# Side-chain replacements in a minibinder against a Caudoviricetes helix-turn-helix protein

The target was a helix-turn-helix DNA binding domain protein from unclassified Caudoviricetes.

Target sequence: MPAGSVEDKADWEDRNWNVLVAENAELKAENRRLREQLDDPIYSIFEVAKVLEDGGYHNPHENTWDTIEFWALLHPDWWDSSLMNEEGRRHARLTRNGIMFTELGIEAAKAQYLDE

Starting binder sequence: MDELVEELIDASRRGDERAMRRALRRVRRRYRDRDGAIDALEDLVRYYDIDFDGFEASLDGTLTPDEPDSEIRSALITLLARVAIEAGRRLAAQ

Predicted complex (target, then binder):
Amino acid sequence: MPAGSVEDKADWEDRNWNVLVAENAELKAENRRLREQLDDPIYSIFEVAKVLEDGGYHNPHENTWDTIEFWALLHPDWWDSSLMNEEGRRHARLTRNGIMFTELGIEAAKAQYLDE
Amino acid sequence: MDELVEELIDASRRGDERAMRRALRRVRRRYRDRDGAIDALEDLVRYYDIDFDGFEASLDGTLTPDEPDSEIRSALITLLARVAIEAGRRLAAQ
């Protein structure tokens, strides 16, 4: 930081803050662009339920999509307290439409409920 | 406190998964077409002193905390359920 008056320090802090704000905006934009390029699809509980039912899963006491949603909510490894952790985010996303699943999440559901 | 939310908390405290699944279905039904999930969530967080840091870290990047309750109702119900489950786990650990 250059030596100087109070005005010099304030100017330095403003420039530094502006640089950080701009850098943050650039990182957010790049992150969004990279996510769009990867095209990482997510699937609804209904789509996952169809995958399970096509594989032979059946439970007369609970709709398959309820089974999937509740399994995710109760998953011992996906949550730190009330917040989805990194492992959880590899398998699922909390969206405006509720919990949705990545391909890794679908594979985990198949491992849990399909007898292979 | 909402009776259905208390039911979920109690089932979670006991570790009773079948009861938890029943309570989850009832909580979802209670708030599916009605406002109030955010108020219930705030009550839980305050009453049980639950650390609800990083709300945006729990949400997909397409959600913001300032959106209307009606636009994120499914997400709010999910969070409410998770907070209730955690409250029950903390009670069991006492």

Nothing was measured in a laboratory: every structure was computed, and each effect was judged from the predicted interface.

## Leu59→Phe and Thr78→Phe

The predicted verdict on Leu59→Phe with Thr78→Phe was improved binding. On binder helix 4, Thr78 had touched only target Leu94, whereas the phenylalanine reached Glu69, Leu73, Trp79, Leu94 and Ile99. In a binder loop, Phe59 kept the leucine's contact with target Leu94. Binder Leu24, Ala81 and Ile85 also closed on target Leu73. Fuller coverage of this largely hydrophobic patch was a plausible cause, although neither replacement was tested alone. This variant became the current lead.

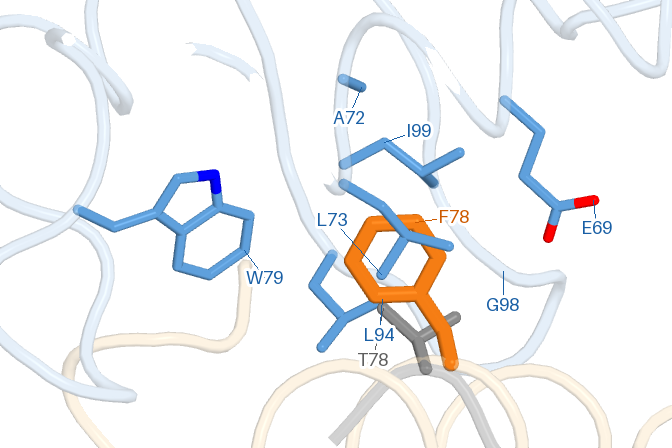
Thr78→Phe near target Glu69, Leu73, Trp79, Leu94 and Ile99, with the old side chain in gray, the new one in orange and target residues in blue. Throughout, dashed lines are the polar contacts of just the one model drawn; only those that persist from model to model count as bonds in the text.

## Glu71→Asn and Arg82→Met

Applied to the current lead, Glu71→Asn and Arg82→Met yielded a much looser predicted binder. Both sat on helix 4. Glu71 had formed a salt bridge with target Arg96, while the neutral asparagine rested against Asn97. Arg82 had hydrogen-bonded to the backbone of target Leu73 and Ser81; methionine, which cannot donate such bonds, lay against Trp79 and Leu94. The binder shifted on the target, perhaps because two polar anchors had gone together. The variant was dropped.

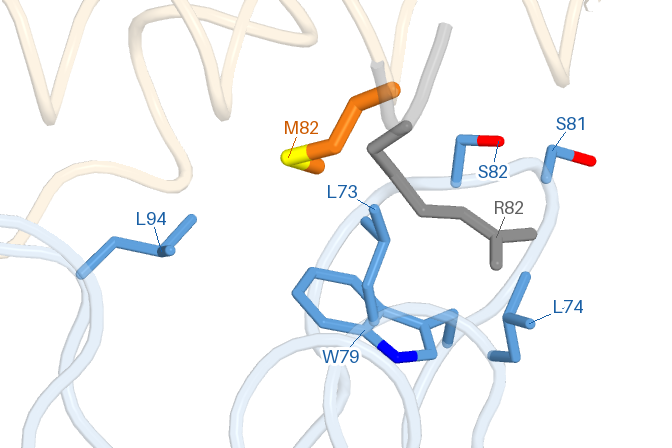
Arg82→Met near target Leu73, Trp79, Ser81, Ser82 and Leu94.

## Arg21→Tyr and Ala75→Arg

The model suggested that Arg21→Tyr with Ala75→Arg severely hindered recognition. On helix 2, the tyrosine stayed against target Phe70 but traded the arginine's salt bridge with Glu62 for a hydrogen bond. On helix 4, Arg75 touched target Arg96 as the alanine had, now setting like charges side by side. Binder Glu67 lost its salt bridge to Arg96, and binder Asp60 its backbone hydrogen bond to target Leu94. Either change in charge could have contributed, and neither was kept.

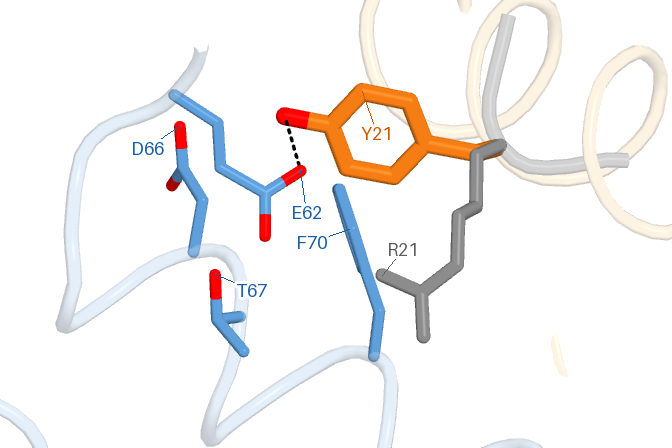
Arg21→Tyr near target Glu62, Asp66 and Phe70.

## Ser58→Ile and Pro68→Ala

For Ser58→Ile with Pro68→Ala, both in binder loops, the prediction was essentially unchanged binding. Ser58 had hydrogen-bonded to the backbone of target Met84. Isoleucine leaned on target Leu94 instead, while binder Phe59 and Asp60 lost their contacts with that residue, so gains and losses may have cancelled. Neither residue at position 68 engaged the target consistently. The current lead was retained.

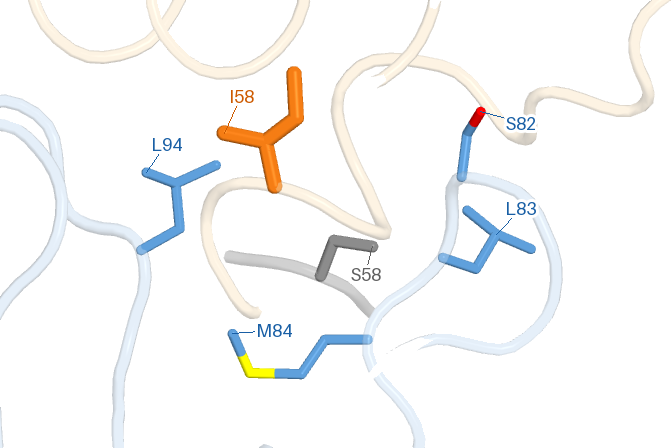
Ser58→Ile near target Leu83, Met84 and Leu94.

## Asp60→Asn and Phe78→Val

With Asp60→Asn and Phe78→Val, predicted binding held steady. Loop residue Asp60 had touched target Arg93 and shared a backbone hydrogen bond with Leu94, but the asparagine made no lasting contact. Val78 reached only target Gly98 and Ile99, much less than the ring had covered. The contacts did not explain why these losses were tolerated, and the result cautioned against treating Phe78 as indispensable. The variant was not adopted.

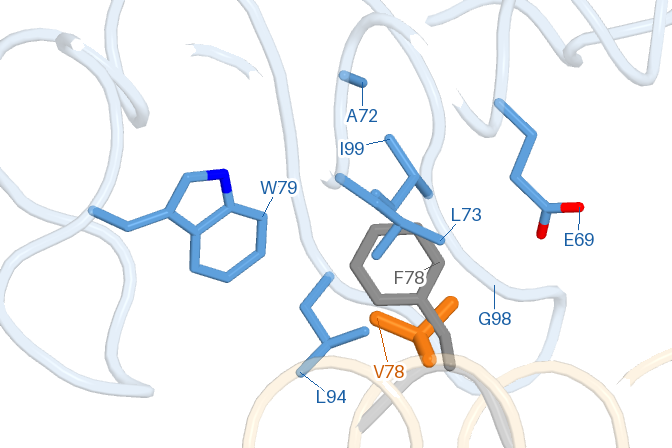
Phe78→Val near target Leu73, Trp79, Leu94, Gly98 and Ile99.

## Ser58→Ala and Val83→Ala

Ser58→Ala and Val83→Ala gave a binder predicted to match the current lead. Without the hydroxyl, position 58 lost its hydrogen bond to target Met84 and merely grazed Leu94. On helix 4, valine and alanine at position 83 both just brushed target Ser82. Two variants had now given up the Ser58 bond without evident cost, suggesting that it mattered little. The current lead stood.

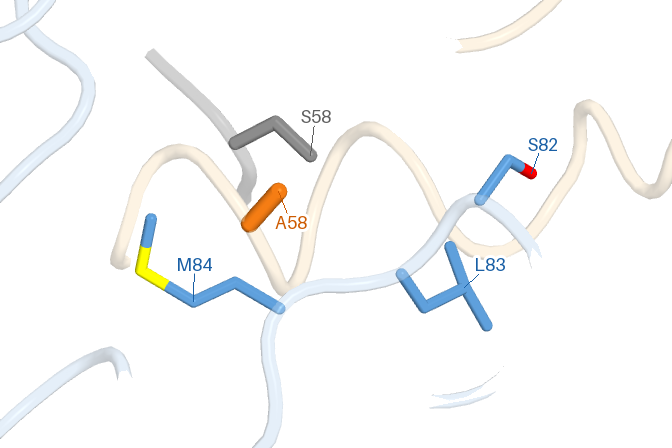
Ser58→Ala near target Ser82, Leu83 and Met84.

## Ala75→Gly and Phe78→Leu

According to the model, Ala75→Gly with Phe78→Leu hindered recognition. Gly75 exchanged the alanine's packing against target Arg96 for a backbone hydrogen bond to it. Leu78 kept most of the ring's neighbours, losing target Trp79 and adding Gly98, while binder Leu24 and Ala81 withdrew from target Leu73. Since the still smaller valine had been tolerated at position 78, suspicion fell partly on glycine, which offers no side chain and tends to destabilize helices. Both replacements were discarded.

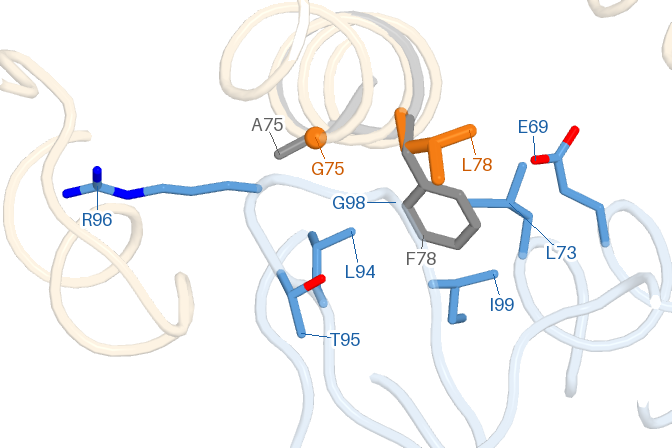
Phe78→Leu and Ala75→Gly near target Leu73, Leu94, Arg96 and Ile99.

## Glu71→Gly and Ala75→Gln

The computed call on Glu71→Gly with Ala75→Gln was sharply reduced binding. Glycine gave up the salt bridge to target Arg96 and held no other contact. Gln75 lay against target Thr95 and Arg96 and hydrogen-bonded to the Thr95 backbone, adding to the alanine's contacts. That gain evidently did not rescue the pair, which may have suffered from the missing negative charge or a more flexible helix 4. The current lead was unchanged.

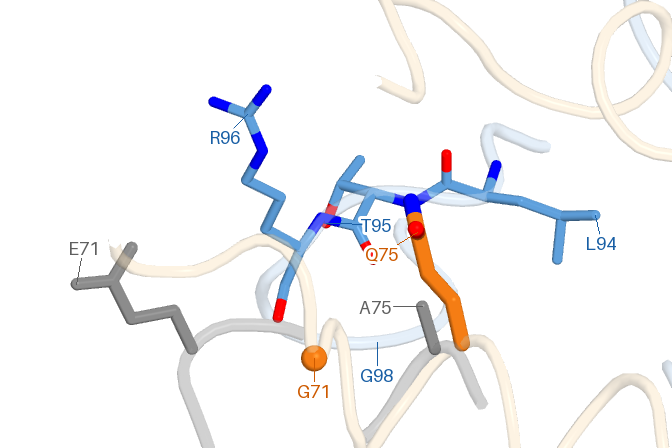
Ala75→Gln and Glu71→Gly near target Leu94, Thr95 and Arg96.

## Arg28→Ile and Ile72→Asp

The verdict on Arg28→Ile with Ile72→Asp was far worse predicted binding. From helix 2, Arg28 had formed salt bridges with target Asp66 and Glu69; isoleucine offered only nonpolar contact with Phe70. On helix 4, Ile72 had grazed target Arg96, and the aspartate failed to engage it despite its opposite charge. Binder Glu67 also lost its bridge to Arg96. Leaving two target acids without their partner was a likely cost, though not an isolated one. The variant was set aside.

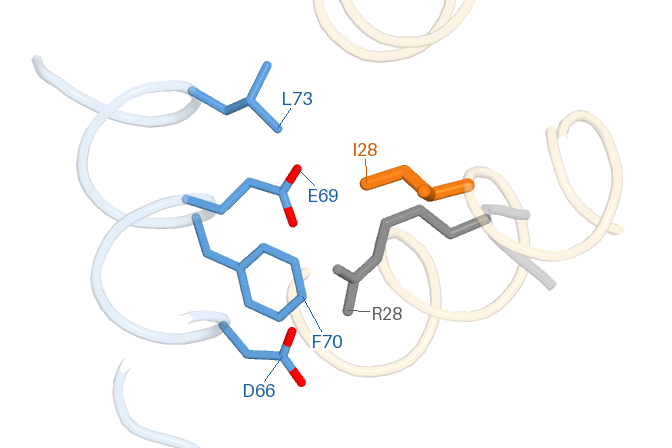
Arg28→Ile near target Asp66, Glu69 and Phe70.

## Arg82→Lys and Ile85→Lys

Introducing Arg82→Lys and Ile85→Lys on helix 4 produced a far looser binder in the prediction. Lys82 preserved the charge and lay against target Leu73, Trp79 and Ser82, but made neither of the arginine's hydrogen bonds to the target backbone. Ile85 had covered target Leu73 and Leu74, whereas Lys85 touched only Leu74 and brought a charge to a hydrophobic surface. Binder Glu86 and Arg90 both let go of target Ser81. Charge alone seemed a poor substitute for arginine's branched array of hydrogen-bond donors, though Lys85 may have shared the blame. Neither was carried forward.

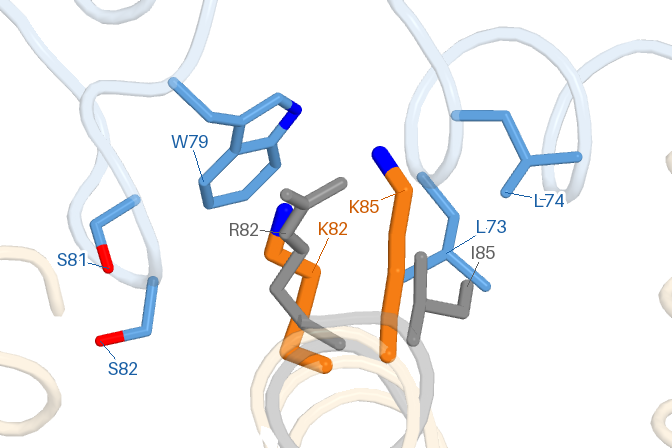
Arg82→Lys and Ile85→Lys near target Leu73, Leu74, Trp79 and Ser81.

## Gly54→Ser and Glu71→Val

The model indicated that Gly54→Ser with Glu71→Val greatly impaired recognition. In a binder loop, Ser54 settled against target Leu83, which the glycine had only skimmed. Val71 still touched target Arg96 but could not pair with its charge, and binder Ala75 lost contact with that arginine. All three variants lacking Glu71 had fared much worse, which pointed to a role for the glutamate, although each carried a second replacement. The current lead remained.

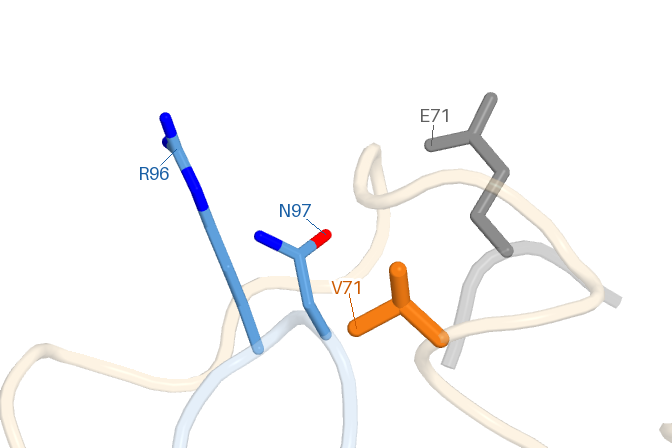
Glu71→Val near target Arg96 and Asn97, with the old binder laid onto the new pose.

## Arg21→Tyr and Ile72→Ala

For Arg21→Tyr with Ile72→Ala, the predicted call was reduced binding. Tyr21 rested on target Glu62 and Phe70, with neither the original salt bridge nor a hydrogen bond. Ala72 brushed target Arg96 as lightly as the isoleucine had. The lost charge pair was therefore the more evident explanation, consistent with the earlier Tyr21 variant. This one was also dropped.

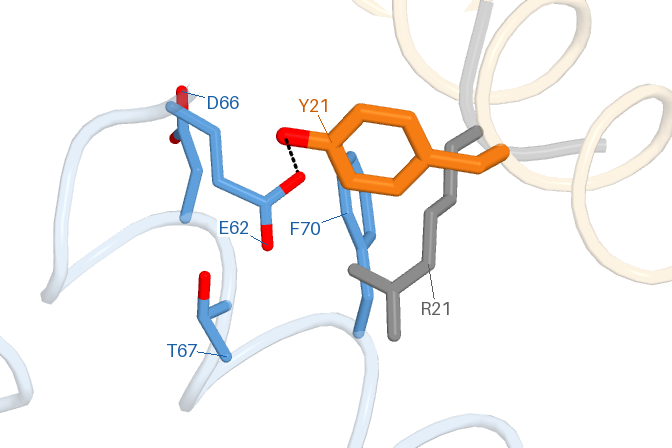
Arg21→Tyr near target Glu62, Asp66, Thr67 and Phe70.

## Arg21→Ala and Arg82→Ile

With Arg21→Ala and Arg82→Ile, predicted binding worsened greatly. The model could not place the binder reliably, so no new contacts could be described. Alanine could not supply Arg21's salt bridge to target Glu62, nor isoleucine the hydrogen bonds from Arg82 to target Leu73 and Ser81. Removing an anchor from each of the two binding helices may have left too little to fix their position. The current lead was kept.

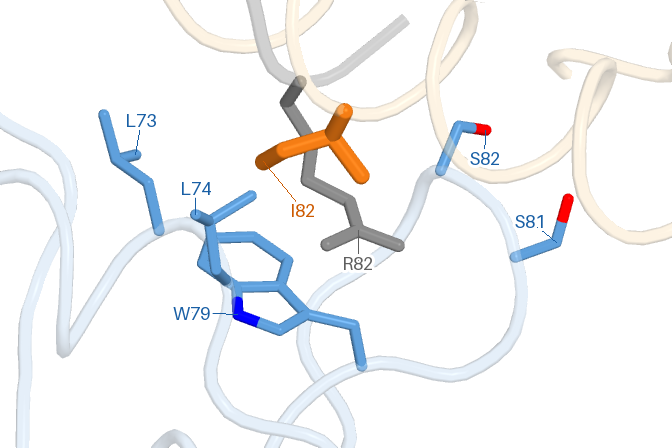
Arg82→Ile near target Leu73, Trp79, Ser81 and Ser82.

## Arg18→Asp and Leu24→Tyr

Applied to helix 2, Arg18→Asp and Leu24→Tyr yielded a tighter predicted binder. Position 18 had no sustained target contact before or after. Tyr24 preserved the leucine's packing against target Phe70 and Leu73 and added contact and a hydrogen bond with Glu69. A ring tipped with a hydroxyl appeared well suited to this border between nonpolar and acidic residues, although an effect of the charge reversal at position 18 could not be excluded. Elsewhere, binder Arg82 gained contact with target Leu73, while binder Ala75 lost Arg96. The variant became the current lead.

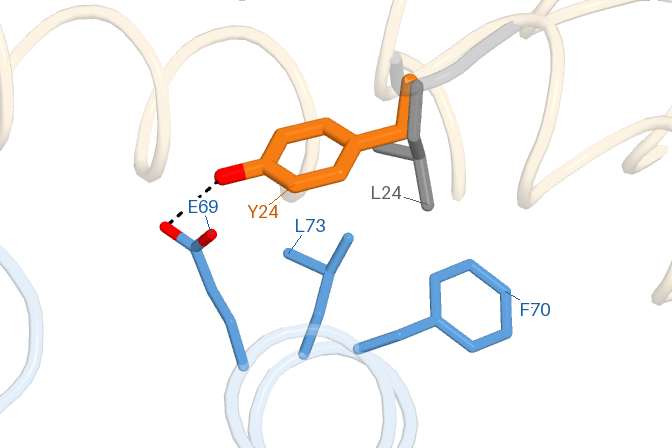
Leu24→Tyr near target Glu69, Phe70 and Leu73.

## Asp51→Asn and Ile85→Val

The model suggested that Asp51→Asn with Ile85→Val left recognition about the same. Loop residue 51 went from no regular contact to a glancing one with target Leu83. The shorter Val85 kept target Leu74 but no longer reached Leu73, and binder Asp60 regained its backbone hydrogen bond to target Leu94. Position 85 thus seemed to tolerate a smaller side chain that remained nonpolar. The replacements were not retained.

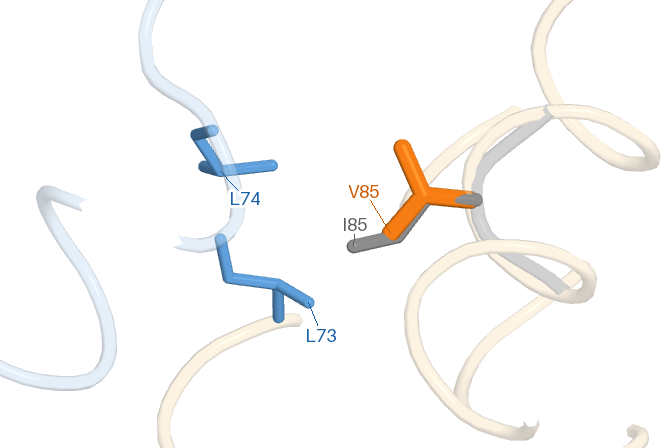
Ile85→Val near target Leu73 and Leu74, with the old binder laid onto the new pose.

## Ser74→Pro and Ala75→Leu

The prediction for Ser74→Pro with Ala75→Leu, on helix 4, was enhanced binding. Proline kept the serine's contact with target Asn97. In the current lead, Ala75 had rested on target Leu94, and the leucine extended across Leu94, Thr95 and Arg96. Binder Phe59 also gained contact with target Thr95. Added nonpolar surface, which arginine, glycine and glutamine had not offered in the same form, was a plausible cause, but the proline may have contributed. Binder Glu71 lost its salt bridge to target Arg96, so that bond was not essential in this setting. Both replacements were carried forward.

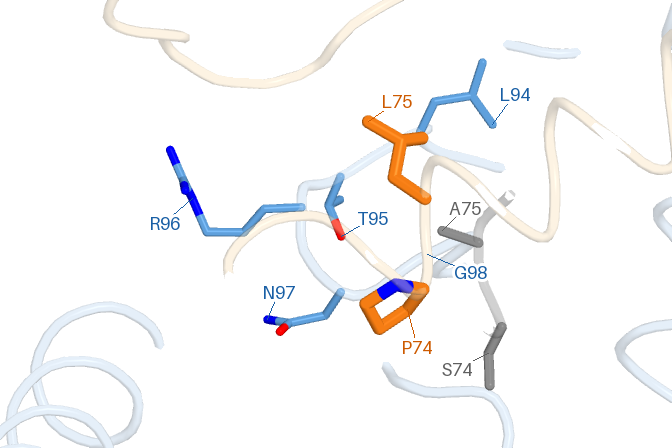
Ala75→Leu and Ser74→Pro near target Leu94, Thr95, Arg96 and Asn97.

## The final design

That variant was the best overall, with a confidently modelled interface and far better predicted binding than the start. It carried Arg18→Asp, Leu24→Tyr, Leu59→Phe, Ser74→Pro, Ala75→Leu and Thr78→Phe.

Final binder sequence: MDELVEELIDASRRGDEDAMRRAYRRVRRRYRDRDGAIDALEDLVRYYDIDFDGFEASFDGTLTPDEPDSEIRPLLIFLLARVAIEAGRRLAAQ

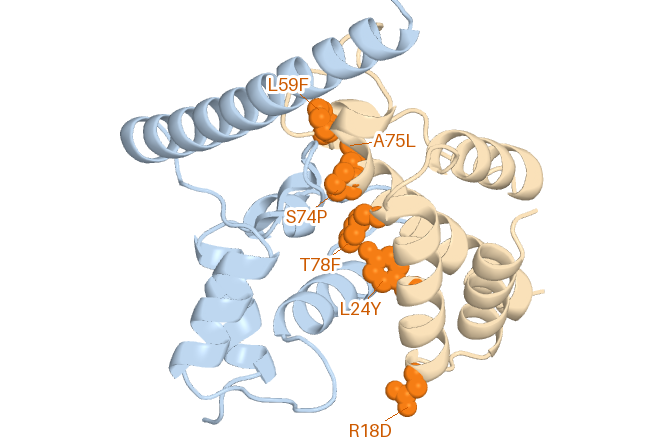
The whole final complex, with the target in pale blue, the binder in pale orange and the side chains that differ from the start as orange spheres.

## What the target wanted from a binder

The predictions favored nonpolar coverage of target Phe70, Leu73, Leu74, Trp79, Leu94 and Ile99. Binder Met20, Tyr24, Phe59, Leu75, Phe78, Ala81 and Ile85 supplied it, with Tyr24 also hydrogen-bonding to target Glu69. Valine was tolerated at position 78 or 85.

Around that patch, they favored binder arginines at 21, 25 and 28 facing target Glu62, Asp66 and Glu69, and Arg82 bonding to the backbone of target Leu73 and Ser81. Acidic residues were preferred near target Arg96: binder Glu67 held the final salt bridge, and every variant replacing Glu71 fared poorly. Binder positions 51, 58, 60, 68 and 83 appeared permissive.

The changes to avoid were loss of Arg21, Arg28, Glu71 or Arg82, lysine at 85, and arginine, glutamine or glycine at 75. Because every replacement came with a partner, these preferences remained inferences, firmest where several variants agreed.